The binder covered a largely helical, partly hydrophobic surface, edged by a few strands, on a Crp/Fnr family transcriptional regulator from Flavobacteriia.

Target sequence: MIQADPQTISSIFPLFTDQRLLNVLADRGTIRTYAAGDYVMDRGMPVEFIPLLLTGSLRIMRRDDEDKELLLYYLRAGETCASSLTCCMGKTNSEVEALAEEDTEVLAIPSNLVDEWMEEFPEWKAFVMRIYHDRFQELLETIDAIAFQQLDERLMRYFNERIDNQGGDNVIKASHQEIANDLHSSREVISRLLKQMEKNGMVTLGRNRVEVLES

The starting design, a 70-residue minibinder, met this surface with two helices and the loop between them.

Starting sequence: MSKDTKEYSEKDKAIALYKENAKEVKVLGNIEGAEELYEKAVEKLAELFDILADEFGFSDEEFEKRFGNI

Predicted starting complex, target first:
């Protein structure tokens, strides 16, 4: 087995400063290498180890029943896969694939140690929490993008219909709540998307008014 | 610029994110000290639920069929 050096681990994972944790990571972790294009994790397989990325990068993807790939996120050195942690702690098989984007080295941590270390090492728990926090921030951006893309098209269609019904006048006198009701959405979602459209120069917002600059 | 193509692609994204976030909520609920992350994850799961229901027309039966095993 190839063993990692504790000092190398600490340099890549700066949250790990507890020498006991570094020694256990070095002792129980195995360095594994992957060429660009290799699968580090495959869909439907048991999660037997957690890959802590040392060098390179991983593409984390989900494949649906029609063999369509959906990119979820990328991992860099100093990170690990939130999906791997979830499967490990939830004792389920992997639902995602991890593909080496370039030549990649990971510290493979046996999955049975993940929960044990949550209780033993505060720095390990902090690291796991950081991974979930960072994943969650990426999720926020993706949720906004999905909502914007769907509702952007519906909003513009809605605006064009109202402009047509008012003789081509491009000023829509409505509150964000009224627009949300008309589109069967929430005021918060509509307000967020209208602000983004204004930032992009598509509309000008005022009190109970939306001036459409793009038709 | 087909709406069907865009809608289908974003629907698949929303489904995948809902599945992954639901698993994460379940795990976070069992971690001592993760209460703030858990609450945020539950909030985001609710946002994904609303997107699936309101934007993509998912019924309660579709939710149970697709996500009832999580």
């Amino acid at each position: 087995m190839i063993q990692a050096d504790p000092q190398t681990i600490s340099s890549i994972f700066p949250l790990f400063t507890d020498q006991r944790l570094l020694n256990v990571l070095a002792d129980r972790g195995t360095i594994r290498t992957y060429a660009a294009g290799d699968y580090v994790m495959d869909r439907g397989m048991p999660v037997e180890f957690i890959p802590l990325l040392l060098t390179g990068s991983l593409r984390i993807m989900r494949r649906d029943d029609e063999d369509k790939e959906l990119l979820l996120y990328y991992l860099r050195a100093g990170e690990t896969c939130a999906s791997s942690l979830t499967c490990c702690m939830g004792k389920t098989n992997s639902e995602v694939e991890a593909l080496a984007e370039e030549d990649t080295e990971v510290l493979a941590i046996p999955s049975n140690l993940v929960d044990e270390w949550m209780e033993e090492f505060p720095e390990w728990k902090a690291f796991v929490m950081r991974i979930y926090h960072d994943r969650f921030q990426e999720l926020l951006e993706t949720i906004d993008a999905i909502a914007f893309q769907q509702l952007d098209e519906r909003l513009m269609r809605y605006f064009n219909e109202r402009i047509d019904n008012q003789g081509g006048d491009n000023v829509i006198k409505a509150s964000h709540q009224e627009i949300a009701n008309d589109l069967h959405s929430s005021r918060e979602v509509i307000s967020r998307l209208l602000k983004q459209m204004e930032k992009n120069g598509m509309v000008t917002l005022g009190r109970n008014r939306v001036e459409v600059l793009e038709s | 610029m087909s709406k069907d193509t865009k809608e289908y692609s974003e629907k698949d994204k929303a489904i995948a994110l809902y599945k992954e976030n639901a698993k994460e909520v379940k795990v976070l609920g069992n971690i001592e000290g993760a209460e703030e992350l858990y609450e945020k994850a539950v909030e985001k799961l609710a946002e994904l639920f609303d997107i699936l229901a309101d934007e993509f027309g998912f019924s309660d039966e579709e939710f149970e069929k697709r996500f009832g095993n999580i």

All structures, and all verdicts on whether binding rose, fell or held, were computed rather than measured. Each design was built from and compared with the best so far, called the parent.

## Design 1

Our calculations indicated that K19->N/N21->Y/L28->R/F56->L disfavored complex formation. In the parent, N21, L28 and F56 lay against target L139, Y132 and Q150, respectively, and K19 sat near target R62. The variant could not be placed reliably, so the cause remained uncertain, though putting arginine in a hydrophobic contact may have been costly.

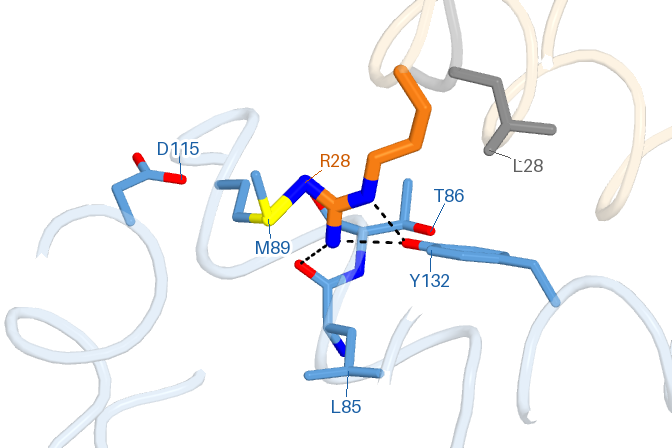
L28->R near target T86, M89 and Y132, with the old side chain gray, the new one orange and target residues blue. Only one of the repeated predictions is pictured each time, with dashes for its possible hydrogen bonds; the description keeps to bonds found in a majority of the models.

## Design 2

K40->F was computed to be positive for binding and was carried forward. Both side chains reached from helix 2 to target F136, but an aromatic ring probably suited that neighbor better than a charged amine. Binder N21 and V25 also gained contact with target F136.

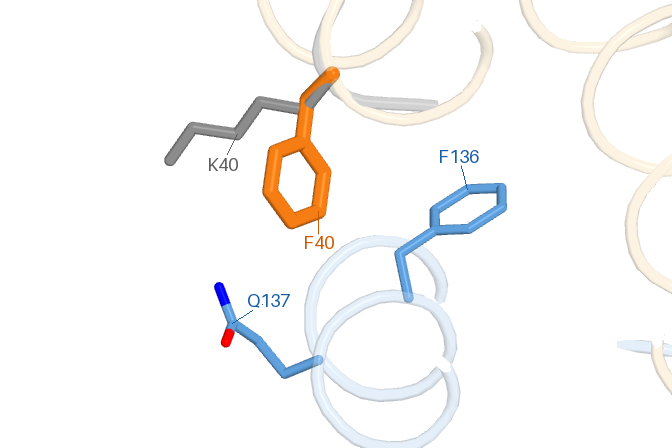
K40->F beside target F136 and Q137.

## Design 3

E20->D/E24->D/L28->F/F40->R seemed to diminish predicted affinity sharply. The parent's E20 bonded to target R62 and S83, while E24, L28 and F40 covered the target's Y132 and F136 patch. No dependable pose emerged. Shortening the acids or giving up F40 could have hurt, but neither was isolated.

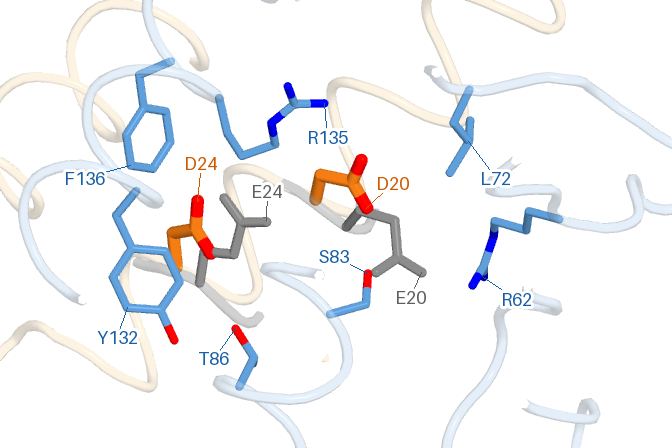
E20->D/E24->D laid onto the parent's pose, near target R62, S83, T86 and Y132.

## Design 4

With E10->L, predicted binding stayed put, and the parent was kept. The helix 1 glutamate had only grazed target I146 and Q149, whereas leucine rested against both and A145. Binder E20 lost its hydrogen bond to target S83, possibly offsetting the added packing.

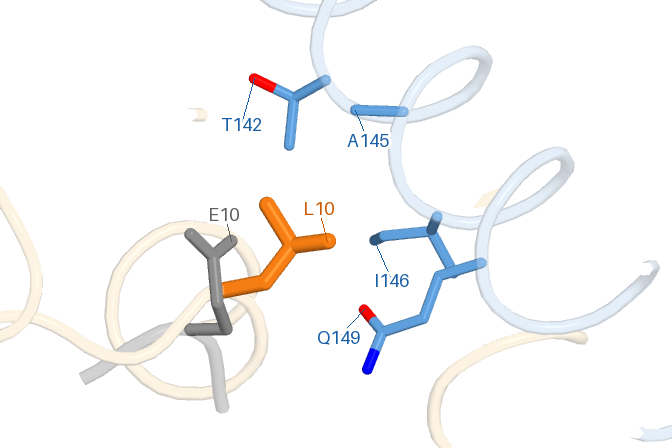
E10->L beside target A145, I146 and Q149.

## Design 5

Given K13->Q/N21->A/I51->L/R66->E, affinity was expected to decrease. The pose shifted, moving binder position 51 from target I143 and I146 to D144 and A147, and binder position 66 lost its salt bridge to target D65. Either change might have contributed.

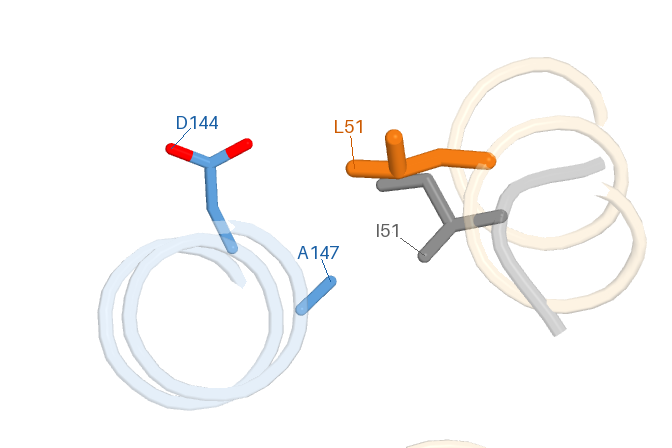
I51->L near target D144 and A147, with the parent laid onto the new pose.

## Design 6

The predicted binding outcome for K6->N was a wash, so it was set aside. The helix 1 lysine only brushed target Q149 and asparagine made no lasting contact, suggesting little was at stake.

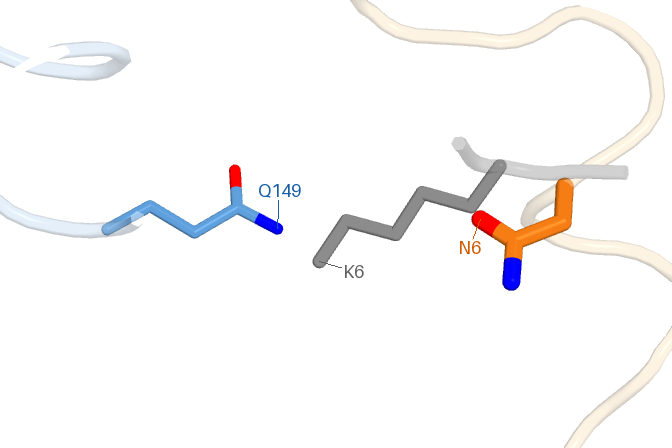
K6->N near target Q149.

## Design 7

Calculations indicated that D12->N/N21->D disfavored the complex. Binder N12 swapped a repulsion with target D64 for a hydrogen bond, and D21 formed a salt bridge to target R135. These attractive contacts did not explain the loss. A charge beside hydrophobic target L139 may have been costly, as may binder L28 leaving target Y132.

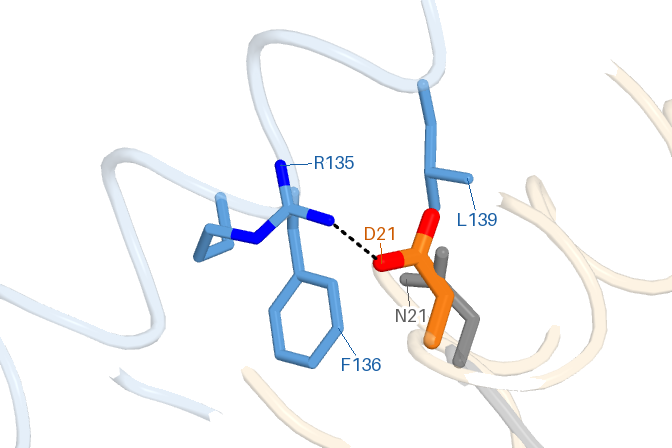
N21->D among target R135, F136 and L139.

## Design 8

Computed against the parent, E24->N/L28->I was positive for binding, and both helix 1 replacements were kept. Where E24 had simply touched target T86, N24 hydrogen-bonded to it while staying against Y132. I28 retained leucine's contacts with target Y132 and F136. The new bond plausibly helped, although the replacements were not separated.

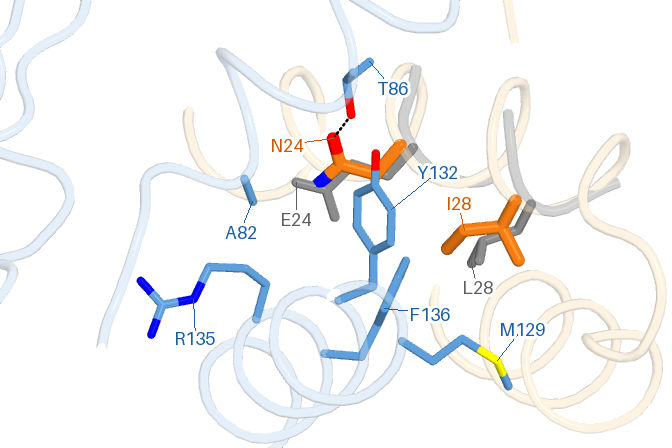
E24->N/L28->I beside target T86, Y132 and F136.

## Design 9

K6->N, tried on the new parent, seemed to leave predicted affinity intact and was not kept. Lysine had no stable partner, and asparagine merely skimmed target Q149. New hydrogen bonds from binder E7 and N21 brought no evident benefit.

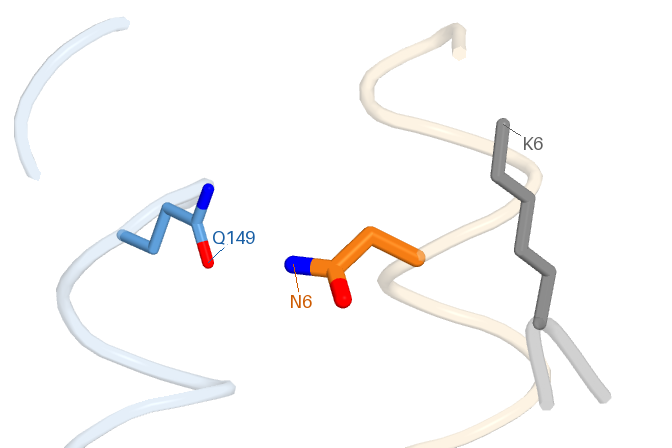
K6->N near target Q149, with the parent laid onto the new pose.

## Design 10

With D12->E, modelled binding held steady, and the parent stood. Aspartate had lightly touched target L70. The longer glutamate reached target D64, where like charges may have cancelled any benefit of contact.

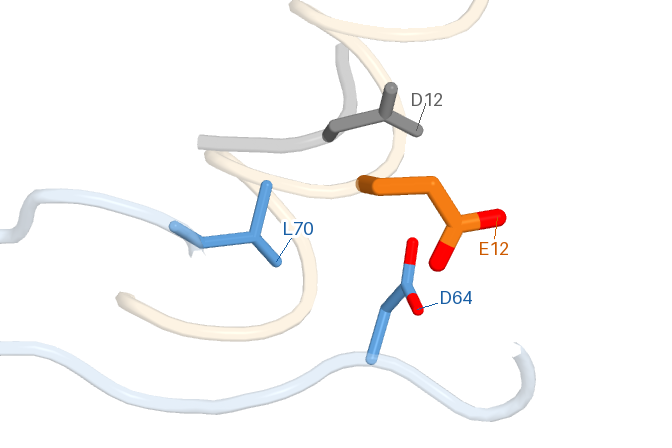
D12->E near target D64 and L70.

## Design 11

After K44->A, affinity was expected to increase, and this design became the parent. The helix 2 lysine had lain on target L140, close to positively charged R192. Alanine fitted against target F136 and L140, probably relieving repulsion while preserving hydrophobic contact.

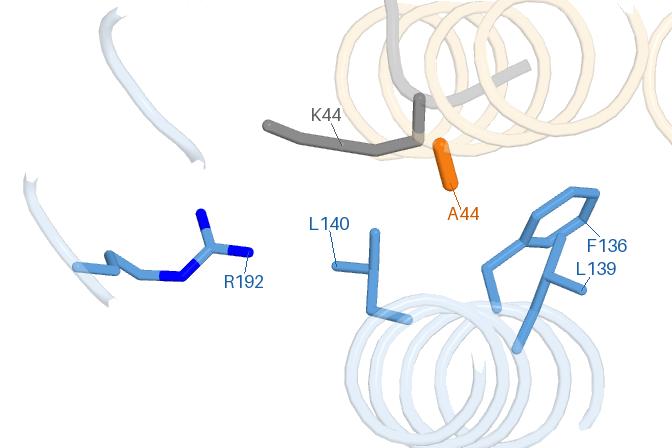
K44->A among target F136, L140 and R192.

## Design 12

For D4->E, the computed binding outcome was a wash, and the parent remained. Neither acid, near the start of helix 1, engaged the target consistently.

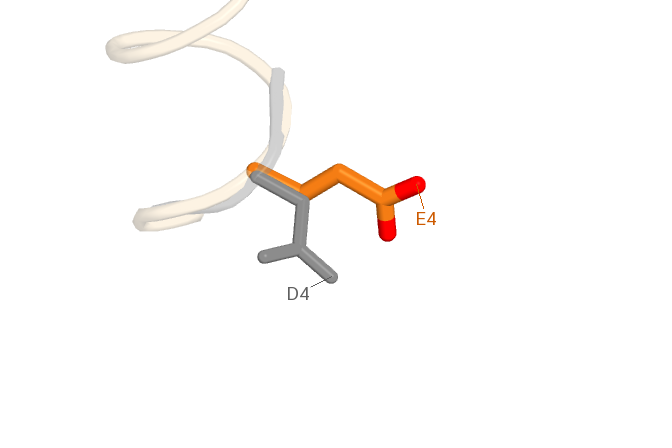
D4->E, with no target residue close enough to draw.

## Design 13

Our calculations indicated that E20->I/E47->K/I51->L/S59->T favored complex formation, and all were carried forward. Binder E47 had sat near the like charge of target D144, whereas K47 leaned on target L140. L51 added target I146 to isoleucine's contacts with I143 and A147. I20 gave up bonds to target R62 and S83 for glancing contacts, and loop position 59 remained without a partner.

Charge relief and broader packing may have outweighed the lost bonds. However, I51->L had also appeared in the poorer design 5, so its value was unresolved.

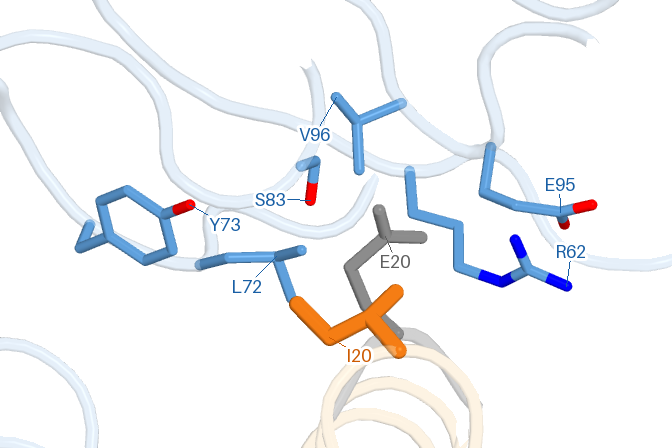
E20->I near target R62, L72, S83 and V96.

## Design 14

N21->A/N24->D was computed as flat for binding and was not adopted. Binder A21 kept contact with target F136 but lost L139. D24, like asparagine, hydrogen-bonded to target T86, suggesting that this bond mattered more than neutrality.

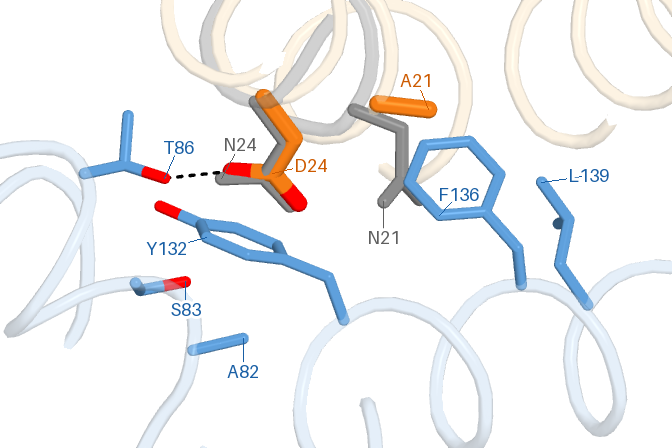
N21->A/N24->D beside target T86, Y132, F136 and L139.

## Design 15

E10->A appeared to preserve predicted affinity, leaving the parent in place. Both side chains touched target I146. Together with the earlier leucine, this suggested a tolerant position.

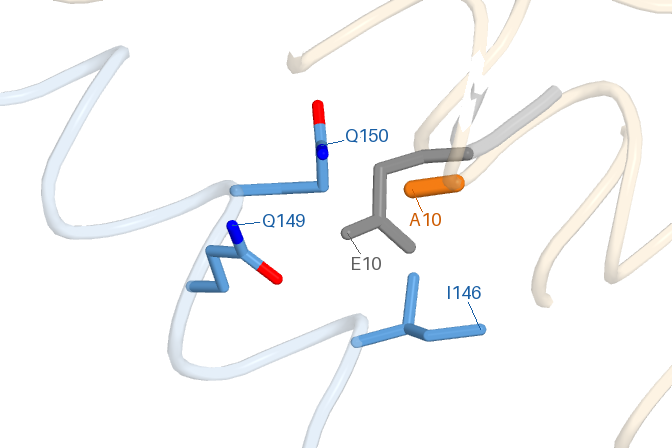
E10->A near target I146, Q149 and Q150.

## Design 16

With I31->E/L51->E, predicted binding went down. In the binder's loop, E31 stayed against target M118 and added a salt bridge to K125. Binder E51 remained on target I143 and I146 but lost A147. Stripping water from acids beside hydrophobic residues probably cost more than the bridge returned.

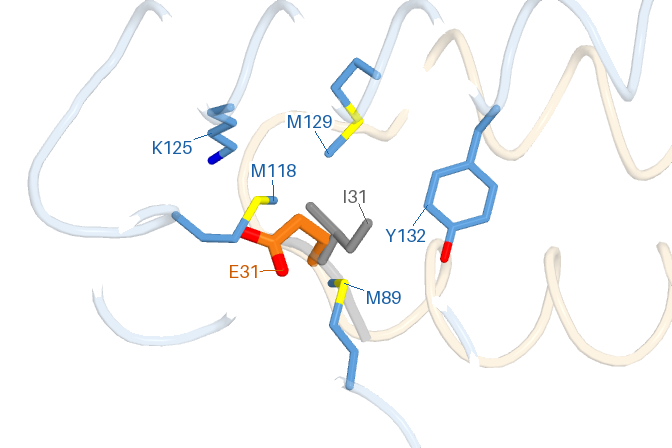
I31->E near target M89, M118 and K125.

## What the predictions favored

Design 13 was the best overall, with a confidently modelled interface and far better predicted binding than the start. It carried E20->I/E24->N/L28->I/K40->F/K44->A/E47->K/I51->L/S59->T.

Final sequence: MSKDTKEYSEKDKAIALYKINAKNVKVIGNIEGAEELYEFAVEALAKLFDLLADEFGFTDEEFEKRFGNI

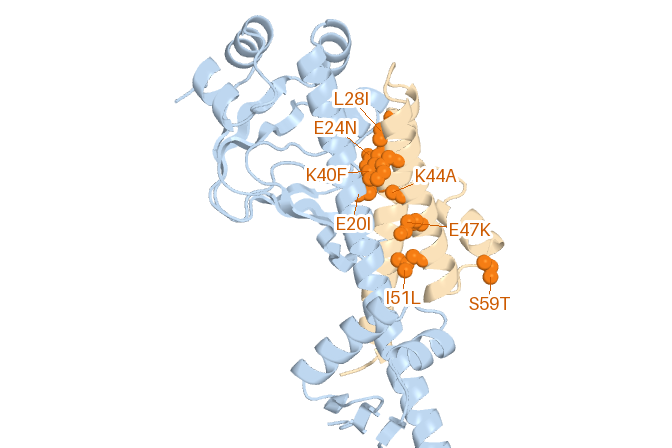
The final complex, with the target pale blue, the binder pale orange and side chains differing from the start as orange spheres.

The predictions favored hydrophobic cover along the target helix bearing Y132, F136, L139, L140, I143 and I146. On the binder, that meant an aromatic ring at 40 and a small side chain at 44, each supported by a single replacement, alongside aliphatic residues at 17, 28, 37, 48 and 51, with I31 covering target M118 nearby. Polar contacts framed this core: a short hydrogen-bonding side chain at 24 met target T86, while binder K23 and E55, never varied, paired with target E95 and R154.

Replacements at binder positions 4, 6, 10 and 12 made little difference alone. The predictions argued against lysine at 40 or 44 and, less certainly because the replacements came in groups, against charges at 21, 28, 31 and 51, even where a new salt bridge formed.